Designing a minibinder against an SRPBCC family protein

The target is an SRPBCC family protein from Devosiaceae, possibly a single domain of it.

Target sequence: MPTLTITEHFEAPPALAFEALSDFPNAADIVTGIQKVEMLTDGPVGVGTRFRETRIMFGREASETMEVTAFDPPAGITLEAESHGTHYRSIYALSALDGGTSVAMTFEATPKTFMARLLSVVFSGMIKSMAKMMHTDLREAAQYAKQRAREQLQQAGGEG

Starting binder sequence: DRAIRELRMARAILRGFGPDGIIIYAIARHAYEEAPISPEARAFLRRLIERWERGEISDEEFYRRLARAVERELERLERRAQ

Predicted starting complex, target first:
């Protein structure tokens, strides 16, 4: 089972780091790799929220429908998707760490058919590119969370 | 024969999933990088990948050309292996 984990430090408290990672309707404004997000469910984000995320991959649009299957603010989010006989899970785990929040993103792909197992072989050579994309996304979310933390401190301090 | 195994896998994936552009691209890149195929076949794959990346061919055309190239190279290699 292919598994990839990356970690990034956010200079923000866990609540703001969680907001940056769970703001699916605005994700295209936070993460440059995301072209568009279309919400498929109504109401506040939580377990059962579904959305279609579109990215530019190799010069072409690629879309995936994702569902939130765990939503535990400010500690964790799980997203799941299925495509071409492979089940995908993305797990965000947030922990308070001196000076901010440690965020670990784990990506799991479980092929459910023989053909999906073959497919995983041809995608194995792209793991480094996937890891780089995941790191870039997470760093951009971290910058957004950092900016939000600075704004909150200014508002809480009552400065003009 | 590594080339034969890689191309048989590519053929199976193409037949099983059809003209999904990202899957086709992954197959083509994997074959280009990993399969010890003829210099002619490698050059064809490179041009095909580049045209698709530039948006010059559709996913359906990419699929058709890749599938045909895989079949041609398999036939060449399987004849030689006999």
């Amino acid at each position: 089972m292919p598994t990839l984990t990356i970690t990034e430090h956010f200079e923000a408290p866990p609540a703001l780091a969680f907001e940056a990672l769970s703001d699916f309707p605005n994700a295209a404004d936070i993460v440059t790799g995301i072209q568009k997000v279309e919400m498929l469910t109504d109401g506040p984000v939580g377990v059962g929220t579904r959305f279609r995320e579109t990215r530019i991959m190799f010069g072409r649009e690629a879309s995936e429908t994702m569902e939130v299957t765990a939503f535990d603010p400010p500690a964790g989010i799980t997203l799941e998707a299925e495509s071409h006989g492979t089940h995908y899970r993305s797990i965000y785990a947030l922990s308070a760490l001196d000076g901010g929040t440690s965020v670990a993103m784990t990506f799991e792909a479980t092929p459910k058919t023989f053909m999906a197992r073959l497919l995983s072989v041809v995608f194995s050579g792209m793991i480094k590119s996937m890891a780089k994309m995941m790191h870039t996304d997470l760093r951009e979310a971290a910058q957004y969370a950092k900016q939000r933390a600075r704004e909150q401190l200014q508002q809480a301090g009552g400065e003009g | 024969d590594r080339a034969i195994r890689e191309l048989r896998m590519a053929r199976a994936i193409l037949r099983g999933f059809g003209p999904d552009g990202i899957i086709i691209y992954a197959i083509a890149r994997h074959a280009y990088e990993e399969a010890p195929i003829s210099p002619e076949a490698r050059a064809f794959l490179r041009r095909l990948i580049e045209r698709w990346e530039r948006g010059e061919i559709s996913d359906e055309e990419f699929y058709r050309r890749l599938a045909r190239a895989v079949e041609r190279e398999l036939e060449r290699l399987e004849r030689r292996a006999q």

Nothing here is measured in a laboratory: all structures and effects on binding are computed predictions.

Q: Step 1 mutates the starting binder's phenylalanine 17 to leucine in helix 1 and histidine 30 to arginine in helix 2. How does the variant compare?

A: It scores far below the start, which remains the working design. Leu17 keeps the phenylalanine's contacts with target Met115 and Leu119 but misses target His84, which also loses its hydrogen bond to binder Asp20. Arg30 still lies against target Val122 and adds a hydrogen bond to the backbone of target Val121, apparently too little to compensate.

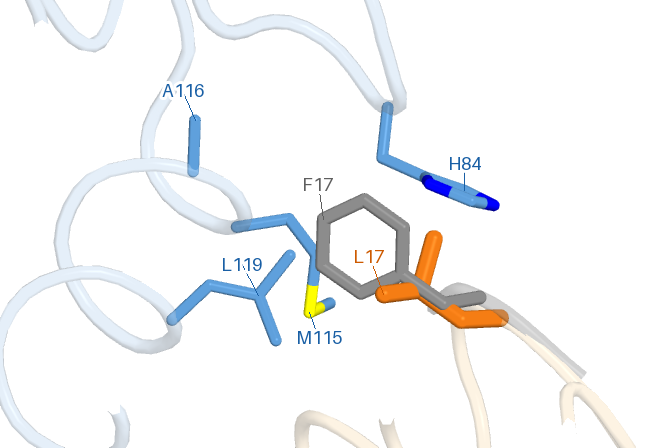
Phenylalanine 17 to leucine, with the old side chain gray, the new one orange, and target His84, Met115 and Leu119 blue. The close-ups each come from a single predicted structure, whose polar contacts are dashed; the text counts only contacts that most of the models share.

Q: Step 2 changes isoleucine 27 to tyrosine in helix 2 and aspartate 59 to serine in helix 4. What follows?

A: The modelled interface deteriorates sharply, and the binder cannot be placed reliably. Binder Ile27 only grazes target Val122, whereas binder Asp59 forms a salt bridge with target Arg60. Neutral serine cannot supply that charge, and tyrosine may be too bulky, so either could be responsible.

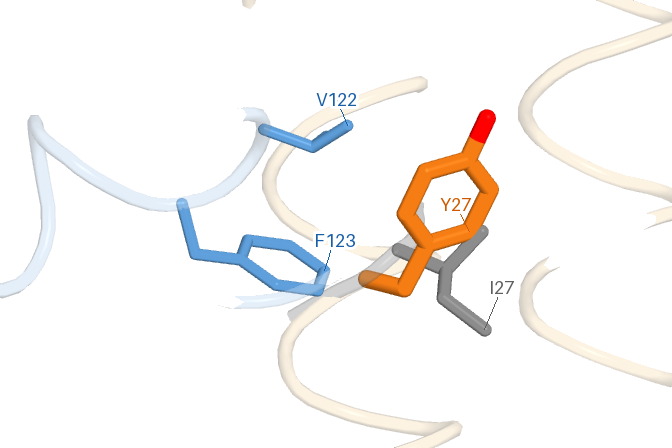
Isoleucine 27 to tyrosine, beside target Val122 and Phe123.

Q: What comes of step 3, methionine 9 to valine and phenylalanine 17 to leucine, both in helix 1?

A: The pair is computed to be strongly unfavorable. In the working design, Met9 rests on target Leu118 and Val121, and Phe17 on target His84, Met115 and Leu119. Smaller side chains may fall short of this largely hydrophobic surface, though the variant's position is too uncertain to tell.

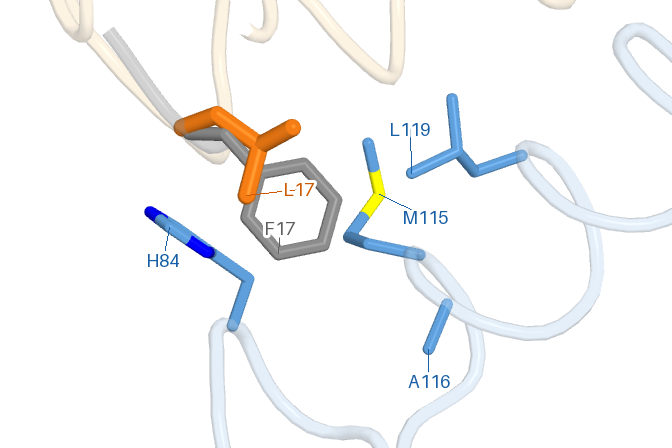
Phenylalanine 17 to leucine, near target His84, Met115 and Leu119.

Q: Step 4 takes methionine 9 to tryptophan in helix 1 and isoleucine 23 to asparagine in helix 2. How does it fare?

A: It scores far below the working design, with no dependable binding arrangement. Binder Ile23 ordinarily sits against target His84 and Leu119. Asparagine would bring a polar amide to the leucine, while tryptophan might crowd target Leu118 and Val121.

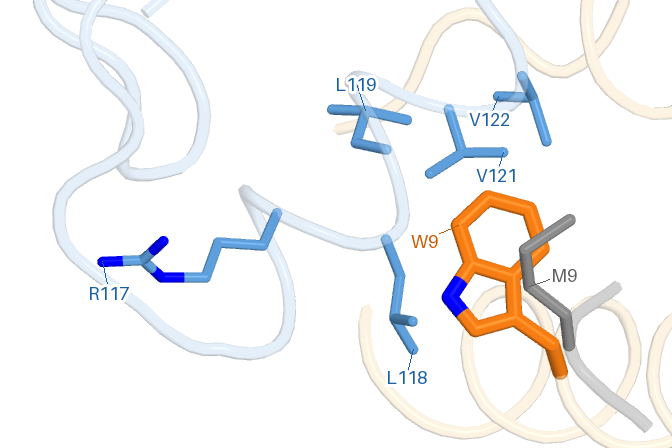
Methionine 9 to tryptophan, overlaid on the earlier design's pose, with target Leu118 and Val121.

Q: Within helix 2, step 5 changes isoleucine 23 to phenylalanine and alanine 26 to leucine. What is the effect?

A: The modelled interface deteriorates greatly, and its geometry becomes uncertain. The methyl group of binder Ala26 already meets target Phe123 and Met126. Enlarging both it and residue 23, a helical turn away, plausibly pushes the helix off the target.

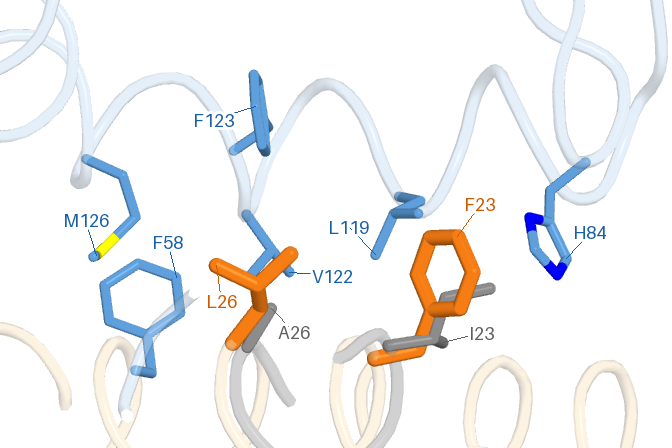
Isoleucine 23 to phenylalanine and alanine 26 to leucine, with target Leu119, Phe123 and Met126.

Q: How about step 6, isoleucine 22 to valine and alanine 26 to threonine, in the same helix?

A: This too is computed to be highly unfavorable, yielding no trustworthy placement. Both original residues touch target Phe123. Valine shortens one contact, and threonine puts a branched, polar group where space may be tight.

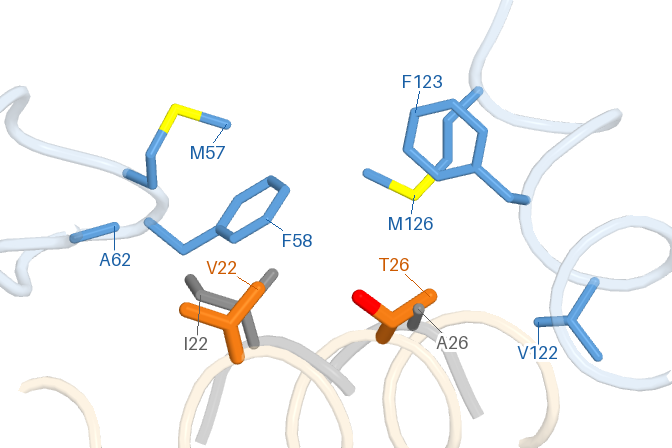
Isoleucine 22 to valine and alanine 26 to threonine, with target Met57, Phe123 and Met126.

Q: Step 7 mutates glycine 16 to histidine in helix 1 and glutamate 53 to methionine in helix 3. What happens?

A: The variant scores above the start and becomes the working design. His16 lies against target Met115, which glycine hardly reaches, while Met53, like the glutamate, only brushes target Phe58. Binder Ile22 gains contact with target Met57 and binder Ile23 with target Phe123, although the hydrogen bond from binder Asp20 to target His84 disappears. Broader packing may explain the gain, but neither mutation can be credited alone.

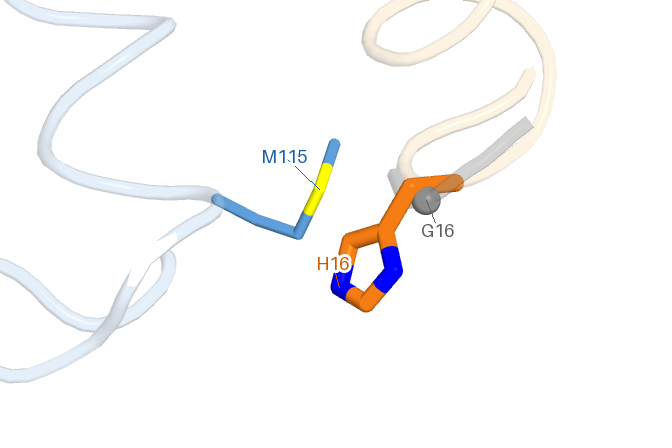
Glycine 16 to histidine, beside target Met115.

Q: Step 8 changes isoleucine 13 to proline in helix 1 and isoleucine 23 to methionine in helix 2. Where does it land?

A: It scores far below the new working design, and its pose is unresolved. Binder Ile13 normally nestles among target Leu118, Leu119 and Val122. Proline lacks a backbone amide hydrogen and probably distorts helix 1, while flexible methionine may fit target His84, Leu119 and Phe123 less neatly than isoleucine.

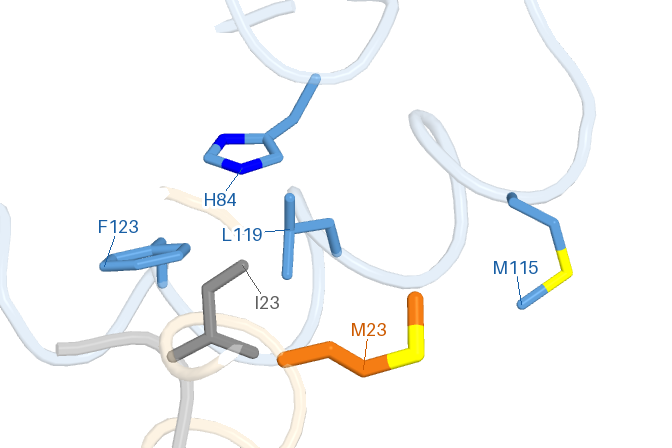
Isoleucine 23 to methionine, overlaid on the earlier design's pose, with target His84, Leu119 and Phe123.

Q: What results from step 9, phenylalanine 17 to methionine in helix 1 and arginine 29 to lysine in helix 2?

A: The modelled interface deteriorates severely. Met17 retains target His84 and Leu119 but gives up Met115, and binder Ile13 parts from target Val122, though binder Asp20 regains its hydrogen bond. Residue 29 is marginal to the interface either way, making the lost ring the likelier cause.

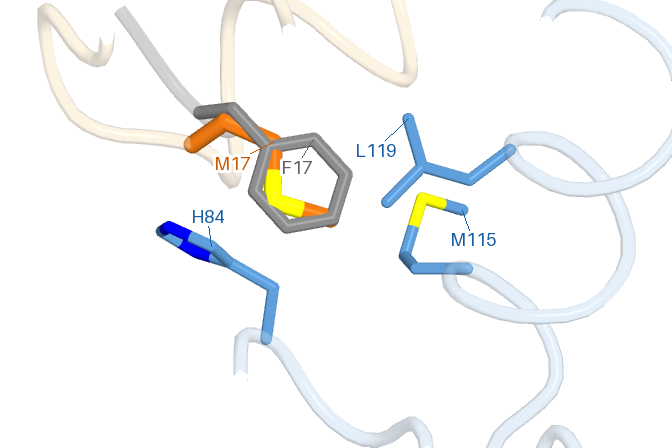
Phenylalanine 17 to methionine, with target His84, Met115 and Leu119.

Q: Step 10 turns alanine 26 to serine and arginine 29 to leucine, both in helix 2. How does that compare?

A: The change is computed to be very unfavorable. Binder Ala26 fits against target Val122, Phe123 and Met126, but serine only skims them, and binder Ile22 loses target Phe123. Leu29, like the arginine, scarcely reaches target Met126. A hydroxyl group is probably ill suited to this nonpolar patch.

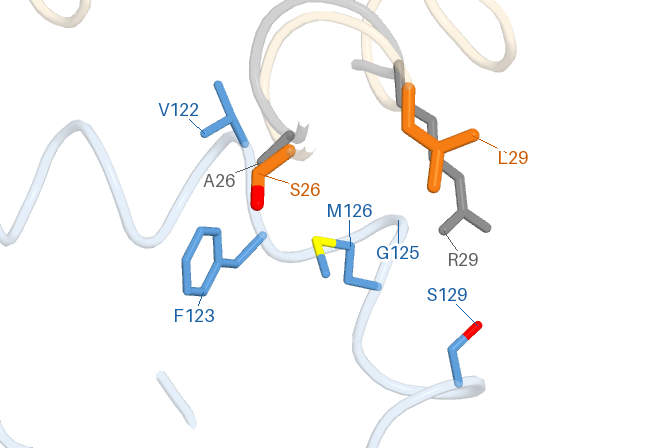
Alanine 26 to serine and arginine 29 to leucine, with target Val122, Phe123 and Met126.

Q: In helix 1, step 11 takes alanine 12 to phenylalanine and isoleucine 13 to tryptophan. What is predicted?

A: The variant scores far below the working design and finds no convincing placement. Binder Ala12 lies at the edge of target Met115 and Leu118, and binder Ile13 already fits against that same target helix. There may be no room for two large rings.

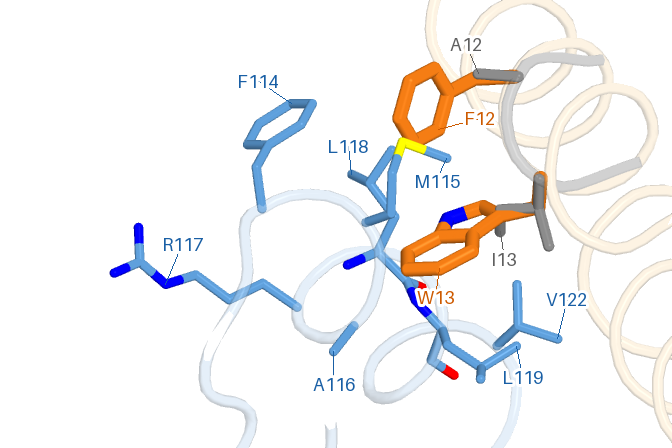
Alanine 12 to phenylalanine and isoleucine 13 to tryptophan, overlaid on the earlier design's pose, with target Met115, Leu118 and Leu119.

Q: Step 12 mutates histidine 16 to glycine in helix 1 and methionine 53 to arginine in helix 3. What follows?

A: The modelled interface deteriorates sharply. Arg53 engages target Phe58 more fully than methionine does, and binder Asp20 recovers its hydrogen bond. However, Gly16 all but loses target Met115, and the contacts gained by binder Ile22 and Ile23 in step 7 vanish. This suggests that His16 matters, though a positive charge near target Arg60 could also be costly.

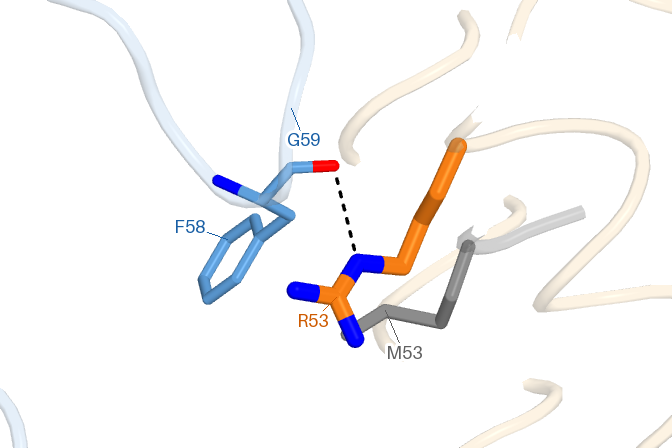
Methionine 53 to arginine, beside target Phe58 and Gly59.

Q: How does step 13 fare, with isoleucine 23 to valine and tyrosine 25 to valine in helix 2?

A: It scores below the working design. Val23 keeps target His84 and Leu119 but loses Phe123, while Val25 keeps target Phe58 but loses Met126. Binder Ile13 and Trp52 also shed contacts. Thinner hydrophobic packing seems to outweigh renewed contact between binder Asp20 and target His84.

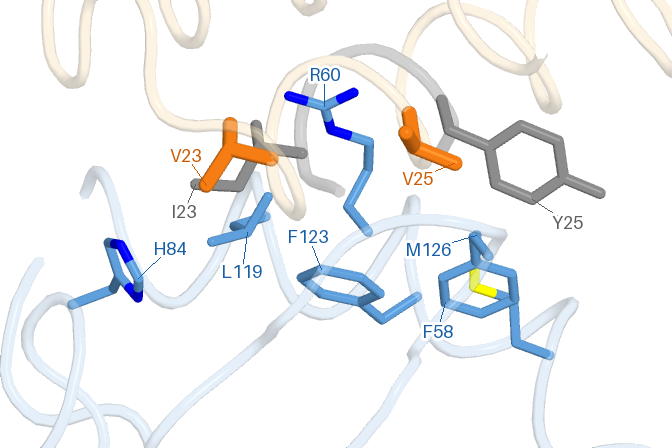
Isoleucine 23 to valine and tyrosine 25 to valine, with target Phe58, Phe123 and Met126.

Q: Step 14 changes isoleucine 27 to asparagine and arginine 29 to alanine, again in helix 2. What is the outcome?

A: These mutations are computed to be strongly unfavorable, leaving the binder's position in doubt. In the working design, Ile27 covers target Val122, while Arg29 only grazes target Gly125 and Met126. A polar amide facing the valine is a plausible cause, but it is not tested alone.

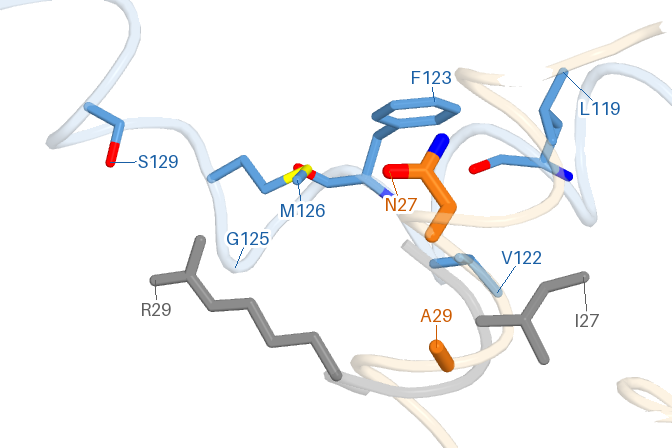
Isoleucine 27 to asparagine and arginine 29 to alanine, overlaid on the earlier design's pose, with target Val122, Gly125 and Met126.

Q: Step 15 combines phenylalanine 17 to valine in helix 1 with tyrosine 25 to phenylalanine in helix 2. What happens?

A: The modelled interface deteriorates. Phe25 preserves the tyrosine's contacts with target Phe58 and Met126, but Val17 reaches only target His84, abandoning Met115 and Leu119. Binder Ile13, Ile22 and Ile23 lose contacts too. Suspicion again falls on the missing ring at position 17.

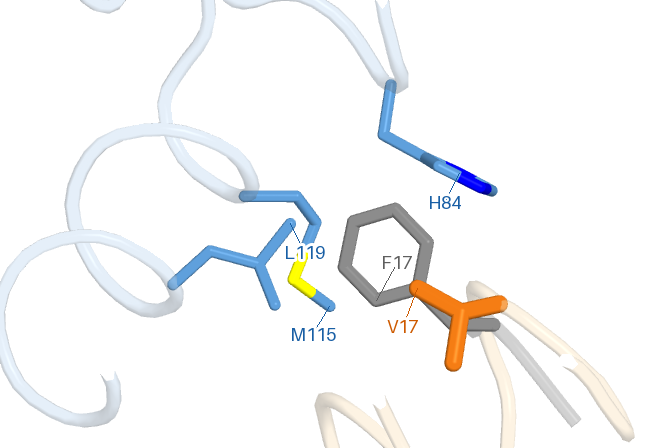
Phenylalanine 17 to valine, with target His84, Met115 and Leu119.

Q: What comes of step 16, isoleucine 22 to methionine and isoleucine 24 to valine in helix 2?

A: The modelled interface improves, and both mutations join the working design. Met22 keeps target Met57 and trades Phe58 and Phe123 for Arg60 and Ala62, suggesting that a longer, unbranched chain suits the target's strands. Binder Met53 takes over from Trp52 against target Phe58. Residue 24 has no consistent target contact before or after, although it could contribute indirectly.

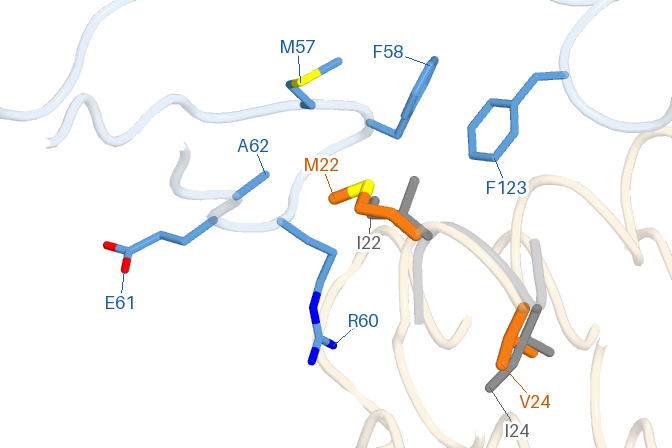
Isoleucine 22 to methionine and isoleucine 24 to valine, with target Met57, Arg60 and Ala62.

Q: Step 17 takes phenylalanine 17 to tyrosine in helix 1 and proline 36 to alanine in a loop. How does it compare?

A: It scores about level with the working design and is not carried forward. Tyr17 preserves the ring's packing against target His84, Met115 and Leu119 and adds a hydrogen bond to the His84 backbone, which may merely repay the cost of taking its hydroxyl out of water. Neither residue at binder position 36 makes lasting contact with the target.

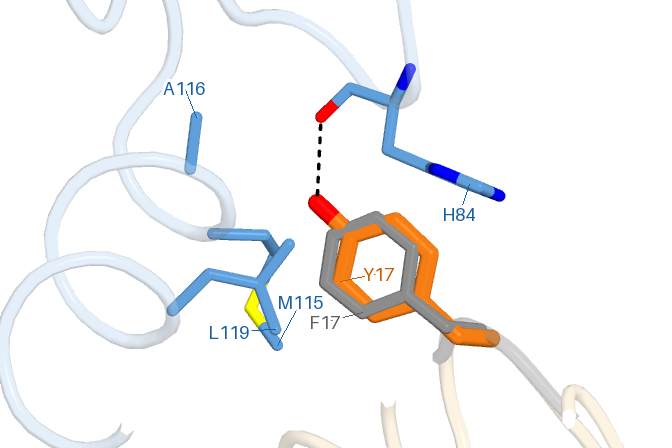
Phenylalanine 17 to tyrosine, with target His84, Met115 and Leu119.

Q: Step 18 changes histidine 30 to phenylalanine in helix 2 and isoleucine 57 to valine in a loop. What is the effect?

A: The pair is computed to be unfavorable and is set aside. Phe30 still meets target Val122, but binder Ile13, Ala26 and Ile27 all lose it, perhaps displaced by the larger ring. Binder Val57 also lacks the isoleucine's backbone hydrogen bond to target Arg60.

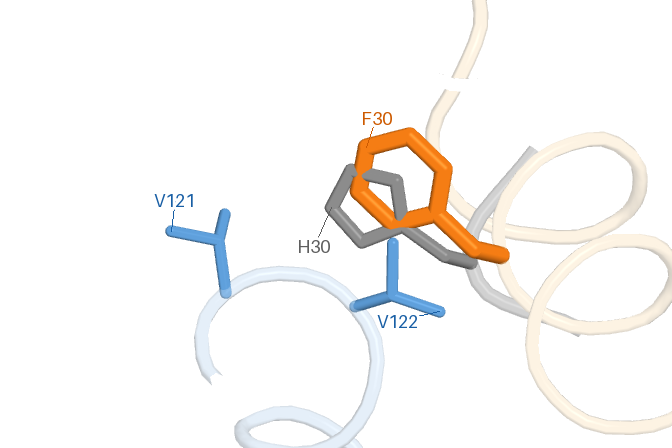
Histidine 30 to phenylalanine, beside target Val121 and Val122.

The best design overall comes from step 16. It carries glycine 16 to histidine, isoleucine 22 to methionine, isoleucine 24 to valine and glutamate 53 to methionine, and it scores far above the start, with a confidently predicted interface.

Final binder sequence: DRAIRELRMARAILRHFGPDGMIVYAIARHAYEEAPISPEARAFLRRLIERWMRGEISDEEFYRRLARAVERELERLERRAQ

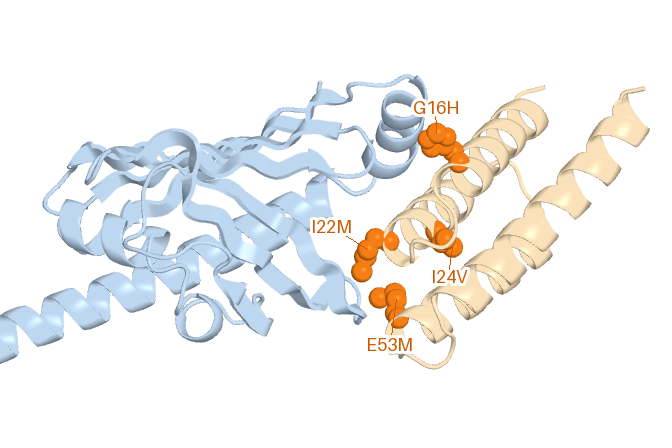
The final complex, with the target pale blue, the binder pale orange and side chains that differ from the start as orange spheres.

The predictions favor a closely fitted, mostly hydrophobic binder face over the target's Met115 to Met126 stretch. On binder helix 1, that means Met9 and Ile13, His16 against target Met115, and an aromatic ring at position 17 spanning target His84, Met115 and Leu119. On binder helix 2, they favor isoleucine at 23 and 27, a ring at 25, a small nonpolar alanine at 26, histidine at 30, and a methionine at 22 that reaches the target's strands. Binder Met53 adds packing against target Phe58, while target Arg60 is held by backbone hydrogen bonds with binder Trp52 and Ile57 and a salt bridge with binder Asp59.

Because the mutations come in pairs, each preference is an inference. With that caution, the predictions argue against polar groups at binder positions 23, 26 and 27, extra bulk where packing is already close, proline within helix 1, and removal of the ring at 17 or the charge at 59. They favor keeping the hydrophobic contacts intact over gaining a hydrogen bond at their expense.